A tryptophan set in a loop, with several more aromatic residues on the strands nearby, marks the site considered here on a bacterial DUF995 domain-containing protein. The binder is a nanobody. Every structure and binding effect described is computed, not measured.

Target sequence: MNRTAAVLAFALLPGTGLAQDTPPLTAEAFEALVEGKTMDTHDQGGSYGVETFLPGRRAIWRDAVQCLEGTWRPQDDMICFDYIGEPWAYCWTYHDMGDALMGLYEGNPEAEPIMLYPTDSIVTCDGFLGA

Starting nanobody: QLQLVESGGGLVQAGGSLRLSCTASGRYFAIGWFRQGPGKEREFVARISSPFGSTYYADSVKGRFTISRDNAKNTLYLQMNSLKSEDTAVYYCAADVGGVFKDPEEVDSWGKGTRVTVSS

Backbone model:
């Protein structure tokens, strides 16, 4: 298991190049990698939430304080998430790092990247009580 | 284009609490708070580093201040507890569409500020 909670670890992951130098995943490639999985989402502060991907391009986001249901769709070279109750879509480019995906908010290489690590778990909002 | 409107500042005794609010008119990557005390440079206080992302705090406020967000209202909060006279400052909401969000030069949008005065 890659314990790369820091940005530096993403840039230096063994066997992979810098994510900014690879083209973003297409919707079909992203779908093939994430559907049926829960992605454990990290930034510099470590794991901060998980996202379960379901058939029909559905997504469920869960963190310590909230659980959000939504869908995702392609837009240009990005993958955009629309969550129920949110006023805006959240759009990312995703880049295959081998054993993880790297996300750049709105494709911005200057932004702090996120890292998605696959699991086989499925998370739902059933019984979520929030913090 | 992105507008940030702060509220919640005021006069409070040392040891007291205040909650600041910042309502954003649109999307951002990172959002947080800076402050500028009398005769000092603007300094980082706290941020949320991405949509739904981790929180970060300056050492001087860690354990006393809590940053949070209400997604439905697109509103950022700063809960300030155990206030000290050194916390007296104008507090600015700040948003950044890219970068580390550590220096004022990396901020893309600023609010007008809300004044917090902590009396001894």
């Amino acid at each position: 298991m890659n314990r790369t909670a820091a940005v530096l670890a993403f840039a230096l992951l063994p066997g992979t190049g810098l994510a900014q130098d690879t083209p973003p995943l297409t919707a079909e490639a992203f779908e093939a990698l994430v559907e049926g999985k829960t992605m454990d989402t990290h930034d510099q502060g470590g794991s901060y939430g998980v996202e379960t991907f379901l058939p029909g391009r559905r997504a469920i986001w869960r963190d310590a304080v909230q659980c959000l249901e939504g869908t995702w769709r392609p837009q240009d070279d990005m993958i955009c998430f629309d969550y129920i109750g949110e006023p805006w879509a959240y759009c990312w480019t995703y880049h295959d790092m081998g054993d993880a995906l790297m996300g750049l908010y709105e494709g911005n290489p200057e932004a702090e990247p996120i890292m998605l690590y696959p699991t086989d778990s499925i998370v739902t909002c059933d019984g979520f009580l929030g913090a | 284009q992105l507008q940030l409107v702060e509220s919640g500042g005021g006069l409070v005794q040392a040891g007291g609490s205040l909650r600041l609010s910042c309502t954003a008119s649109g999307r951002y990557f990172a959002i947080g708070w800076f402050r500028q005390g009398p005769g000092k440079e603007r300094e980082f206080v706290a941020r949320i580093s991405s949509p739904f992302g981790s929180t970060y705090y300056a050492d001087s406020v860690k354990g006393r201040f809590t940053i949070s967000r209400d997604n439905a209202k697109n509103t950022l909060y700063l809960q300030m507890n155990s206030l000290k006279s050194e916390d007296t400052a104008v507090y600015y909401c700040a948003a950044d569409v890219g970068g580390v969000f550590k220096d004022p030069e990396e901020v893309d949008s600023w609010g007008k500020g809300t004044r917090v005065t902590v009396s001894s």

Numbering runs sequentially along each chain, not by an antibody scheme. That tryptophan, target W88, initially lies against binder R27 and N74. Each design modifies the incumbent, the best so far, and its substitutions carry forward only if it becomes the new incumbent.

What does the binder substitution V97N do? It is predicted to leave binding about the same. Valine grazes target N108 and asparagine grazes target Y105, so neither is much engaged.

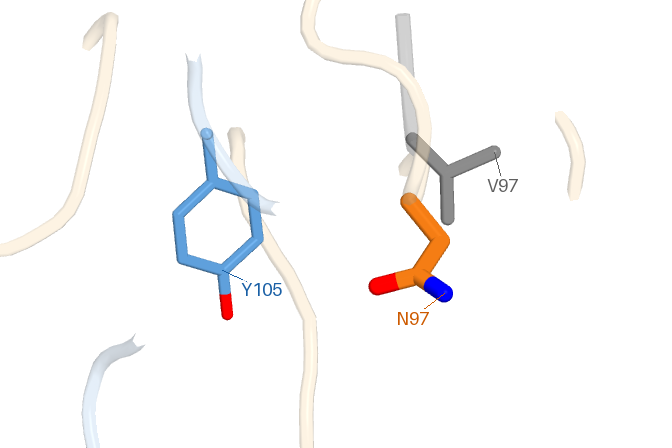
V97N near target Y105, with the old side chain gray, the new one orange and the target's residue blue. Here and below, any dashes link polar atoms that lie close in one sampled model; some don't hold up in repeat predictions, and the text doesn't count them.

How do Y28V and P51M fare together? They are predicted to impair binding severely. Binder Y28 only brushes target Y105, but P51 rests against target Y90 and Y105, and the altered nanobody cannot be placed reliably. Flexible methionine may fit poorly where compact proline sits, though neither substitution is tested alone.

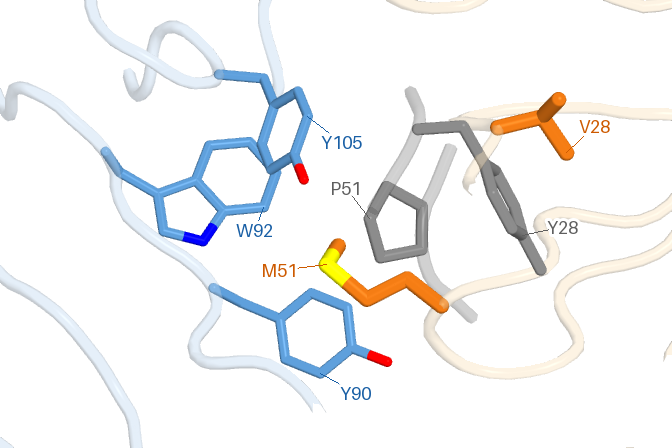
P51M and Y28V with target Y90, W92 and Y105.

What about R27S with Y28I? Predicted binding hardly changes. Serine still lies against target W88 but gives up arginine's salt bridge to target E106 and hydrogen bond to the A89 backbone, while isoleucine finds no lasting partner. Those polar links appear dispensable here.

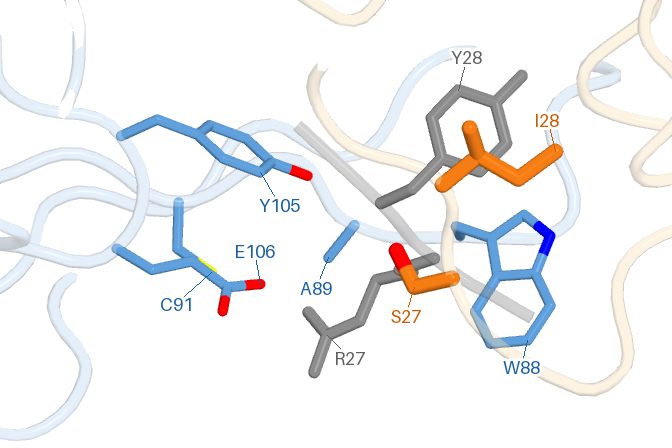
R27S and Y28I with target W88, A89, Y105 and E106.

What follows from R27Y and G99R? The pair is predicted to impair binding. Tyrosine loses the contacts with target W88, A89 and E106, merely skimming Y105. Binder position 99 loses its backbone hydrogen bond to target E110, and binder S49 lets go of target D43. Either substitution could be responsible.

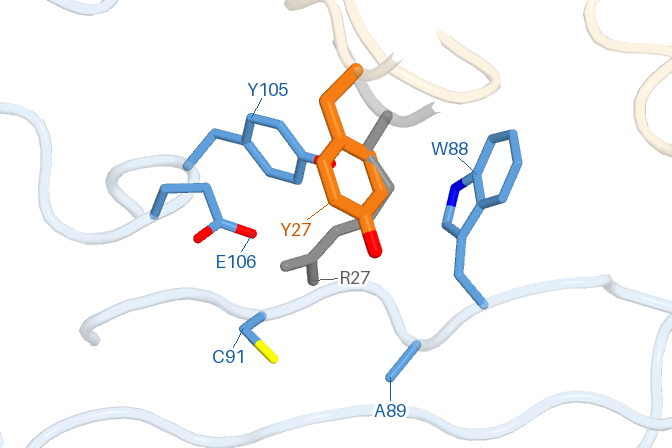
R27Y with target W88, A89, Y105 and E106.

What happens with F29N? It is predicted to improve binding, and this design becomes the incumbent. Phenylalanine touches target Y105, A111 and E112, whereas asparagine keeps only Y105. Binder P51 gains target W92, although some contacts with target A89 and E86 lapse. Perhaps the smaller side chain lets proline settle against the aromatic strands.

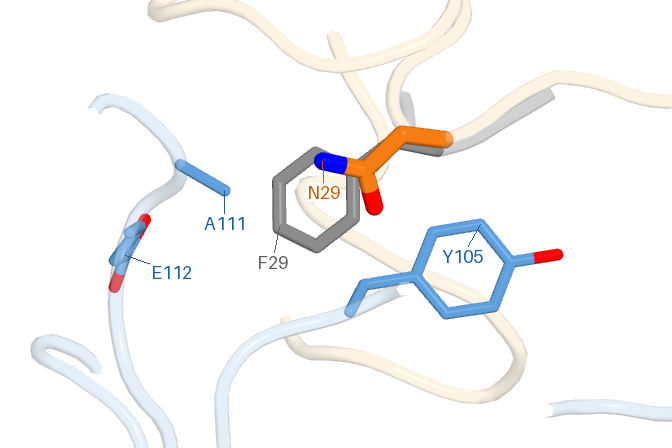
F29N with target Y105, A111 and E112.

How does the interface respond to S54E? The substitution is predicted to impair binding greatly. Serine hydrogen-bonds to target D43 through both backbone and side chain; with glutamate, no dependable bound arrangement emerges. A longer, negative side chain beside an aspartate probably brings crowding and repulsion.

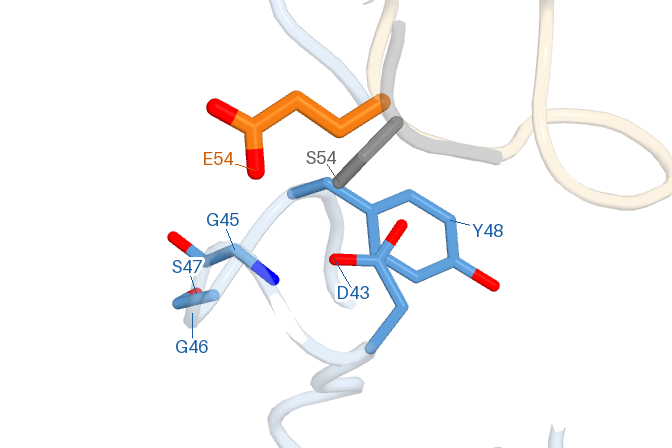
S54E with target D43, G45, G46 and Y48.

What if V97N returns alongside D96T? Together they are predicted to improve binding, and both are kept. Neither original residue has a steady target contact in the incumbent. Threonine has none either, but the backbone of binder N97 now hydrogen-bonds to target N108, while binder Y56 loses a bond to target E112. Since V97N was neutral earlier, D96T or the intervening F29N may help position this loop.

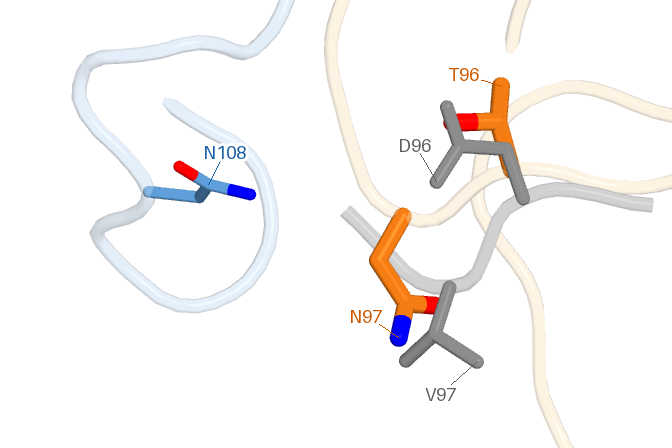
V97N and D96T with target N108.

Where do R27L, Y56D and G98R lead? This design is predicted to impair binding sharply. Leucine retains target W88 without the salt bridge, aspartate abandons tyrosine's hold on target G45, and arginine leans on target E110. Binder N29 and N71 lose contacts as F52 and V100 gain others. An aspartate may be unwelcome on this acidic surface, but its effect is not isolated.

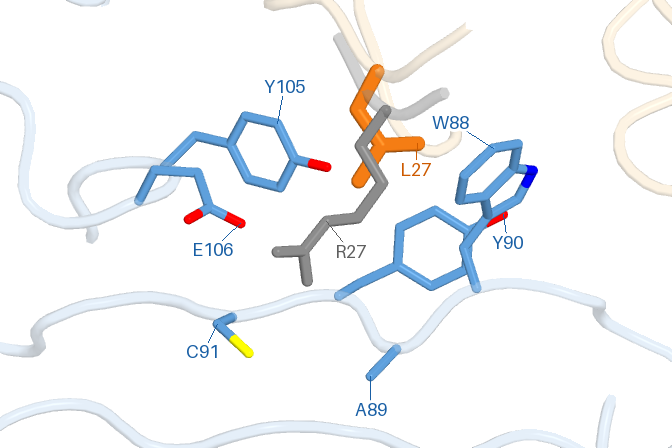
R27L with target W88, A89, Y105 and E106.

Does E106D, at the binder's own position 106, matter? Binding is predicted to stay much as it is. Neither acid makes a lasting target contact, and the charge is conserved.

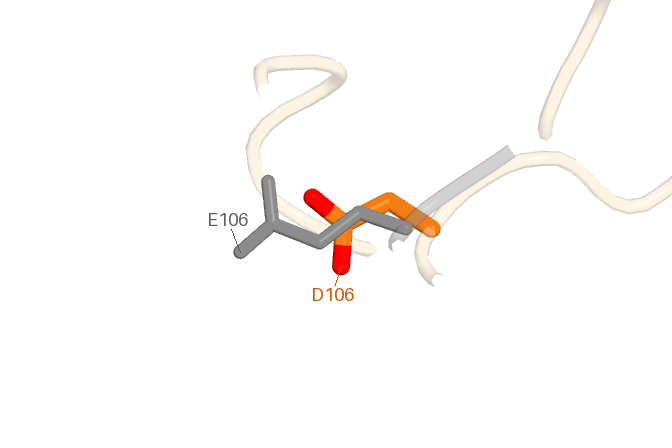
E106D, with no target residue near enough to draw.

What do G98R, V100D and E106D do in combination? They are predicted to impair binding. Glycine lightly touches target N108, E110 and A111, while arginine only brushes E110. Binder positions 100 and 106 have no steady target partners before or after, so the contacts explain little.

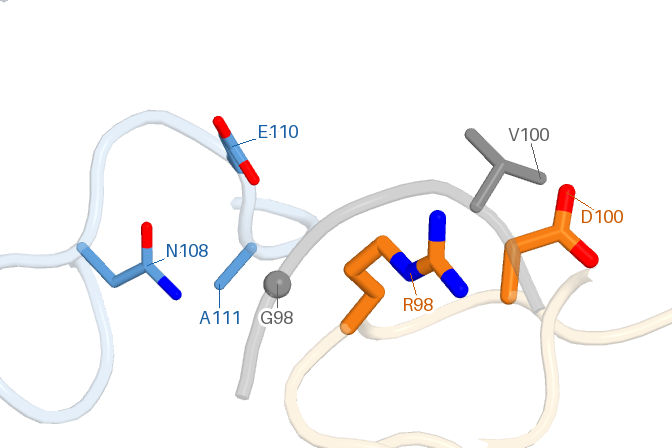
G98R and V100D with target N108, E110 and A111.

And Y28T by itself? It makes no appreciable difference to predicted binding. In the incumbent, the backbone of binder Y28 hydrogen-bonds to target Y105. Threonine only grazes that residue, suggesting that the bond contributes little.

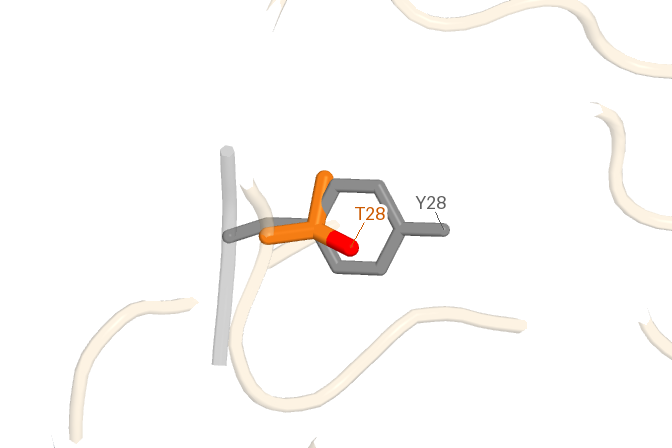
Y28T, with no target residue within drawing distance.

What does G98R do alone? It is predicted to impair binding. Glycine's light contacts with target N108, E110 and A111 give way to similarly light ones with E110, A111 and E112, and no salt bridge forms. Elsewhere, binder P51 loses target W92 and binder N71 loses its bond to target Q66, which may reflect a shift in how the nanobody sits.

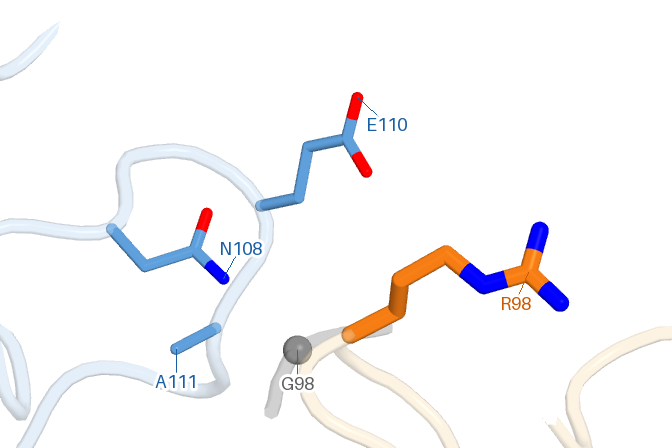
G98R with target N108, E110 and A111.

Suppose G26L is paired with the reversal N29F? The result is predicted to impair binding. Leucine, like glycine, scarcely reaches target W88. Phenylalanine adds target W92 and E112 to Y105, and binder G98 and V100 also gain E112. However, binder P51 loses W92, and the backbone bonds from binder N97 and G99 to target N108 and E110 disappear. This agrees with the earlier preference for asparagine, though G26L may contribute.

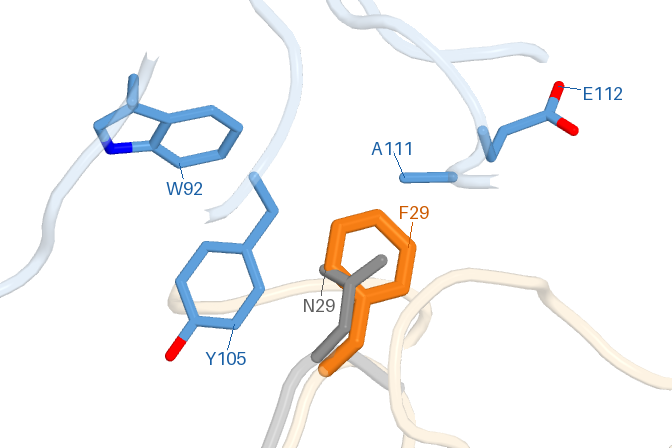
N29F with target W92, Y105, A111 and E112.

What is the effect of F52V? It is predicted to impair binding drastically. Phenylalanine nestles among target W61, L68, Y83, E86 and Y90, and with valine the complex cannot be modelled with confidence. Valine is hydrophobic too, but is probably too short to fill this largely aromatic pocket.

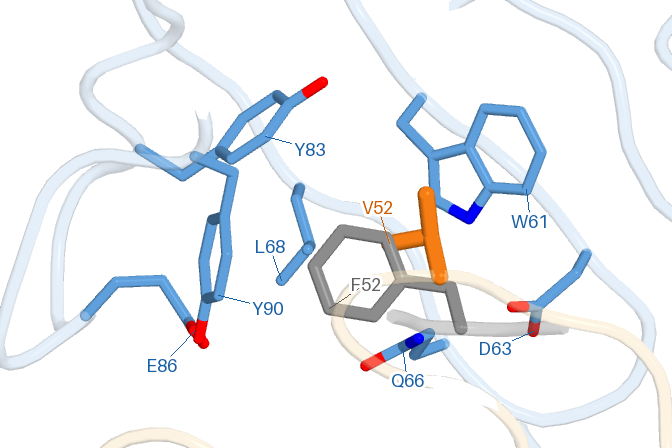
F52V with target W61, L68, Y83, E86 and Y90.

How do Y28T and E106D behave when combined? Predicted binding is essentially unchanged, as with each separately. The backbone bond from binder position 28 to target Y105 again fades to a light touch, and binder position 106 remains unengaged.

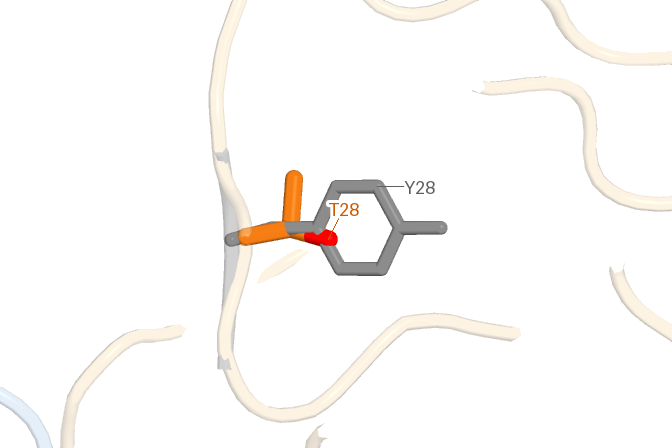
Y28T, with no target residue close enough to appear.

What comes of G98Y? This substitution is predicted to impair binding. Tyrosine presses against target E110, where glycine only skims that residue and its neighbors. The contacts do not explain the decline, so added packing is no guarantee of a gain.

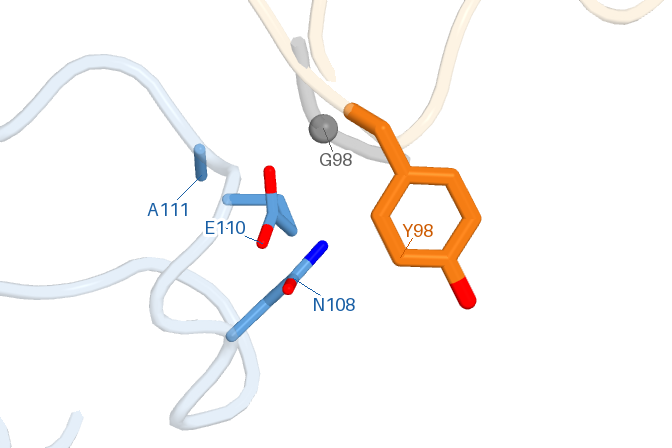
G98Y with target N108, E110 and A111.

How does a design with N29L, F52R and N97M turn out? The trio is predicted to impair binding heavily. The original residues engage target Y105, the aromatic pocket and N108, respectively, and their replacements yield no trustworthy placement. Burying arginine's charge in the pocket is a plausible cause, but the other substitutions cannot be excluded.

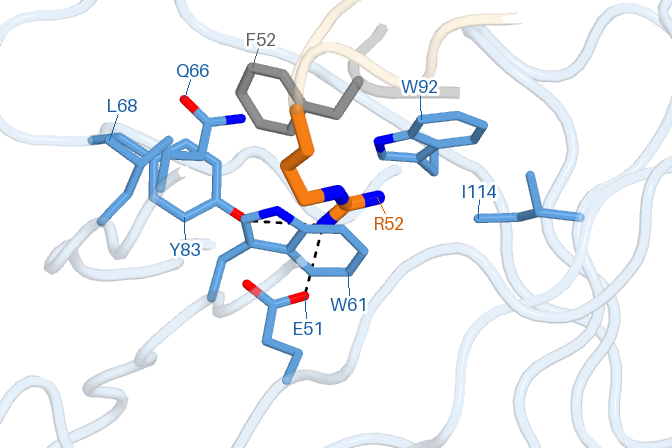
F52R with target W61, L68, Y83 and W92.

What happens when Y28T, G98R and V107I come together? They are predicted to improve binding, and all enter the incumbent. Threonine trades the backbone bond to target Y105 for a glancing contact, and arginine lies against target E110, which glycine only brushes. Binder position 107 has no steady target contact with either side chain. Meanwhile, binder N97 gains a hydrogen bond to the target Y105 backbone and packing against N108. Alone, Y28T is neutral and G98R unfavorable, so isoleucine may support a loop shape that suits arginine. V107I is never tested separately, however, and the credit belongs to the combination.

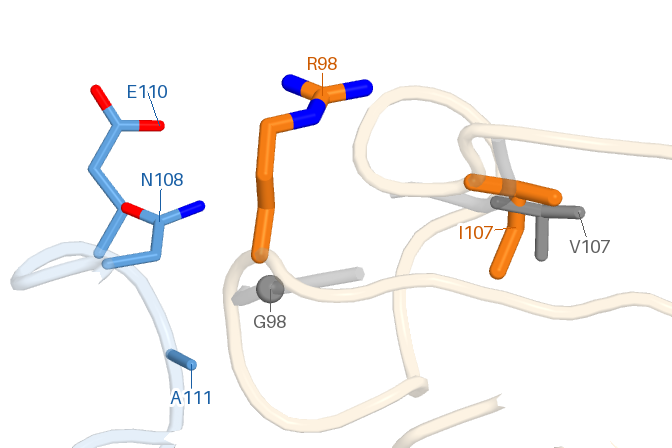
G98R and V107I with target N108, E110 and A111.

This last design is the best overall. It carries Y28T, F29N, D96T, V97N, G98R and V107I, which together are predicted to improve binding greatly over the start, with a confidently modelled interface.

Final nanobody: QLQLVESGGGLVQAGGSLRLSCTASGRTNAIGWFRQGPGKEREFVARISSPFGSTYYADSVKGRFTISRDNAKNTLYLQMNSLKSEDTAVYYCAATNRGVFKDPEEIDSWGKGTRVTVSS

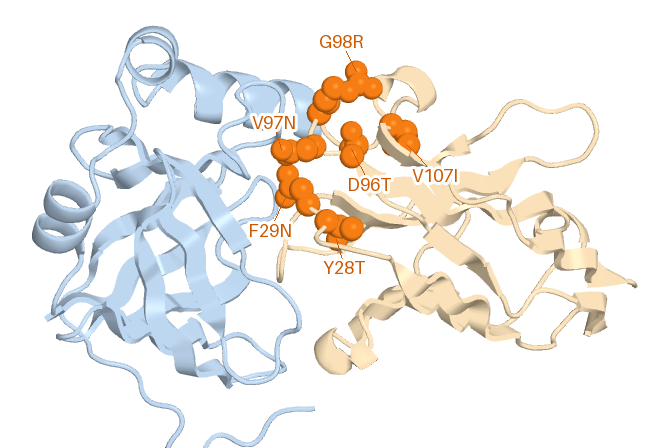
The whole final complex, with the target pale blue, the binder pale orange and side chains that differ from the start as orange spheres.

So what does this target want from a binder? The predictions favor phenylalanine at binder position 52, filling the pocket of target W61, L68, Y83 and Y90, and a small hydrogen-bonding serine at 54 beside target D43. They favor asparagine over phenylalanine at binder position 29, against target Y105. With less direct evidence, they support keeping binder P51 against target Y90, W92 and Y105, binder Y56 by target G45, and binder R27 on target W88, although serine is tolerated at 27. Binder N71 and N74 also contact the target but are never varied.

Along target Y105 to E110, the predictions favor a hydrogen-bonding asparagine at binder position 97, introduced with T96, and a glycine at 99 that bonds backbone to backbone. Arginine at binder position 98 is favored only in the company of T28 and I107. They argue against a small or charged residue at binder position 52, an acid facing target D43, and a bulky side chain introduced alone at binder position 98.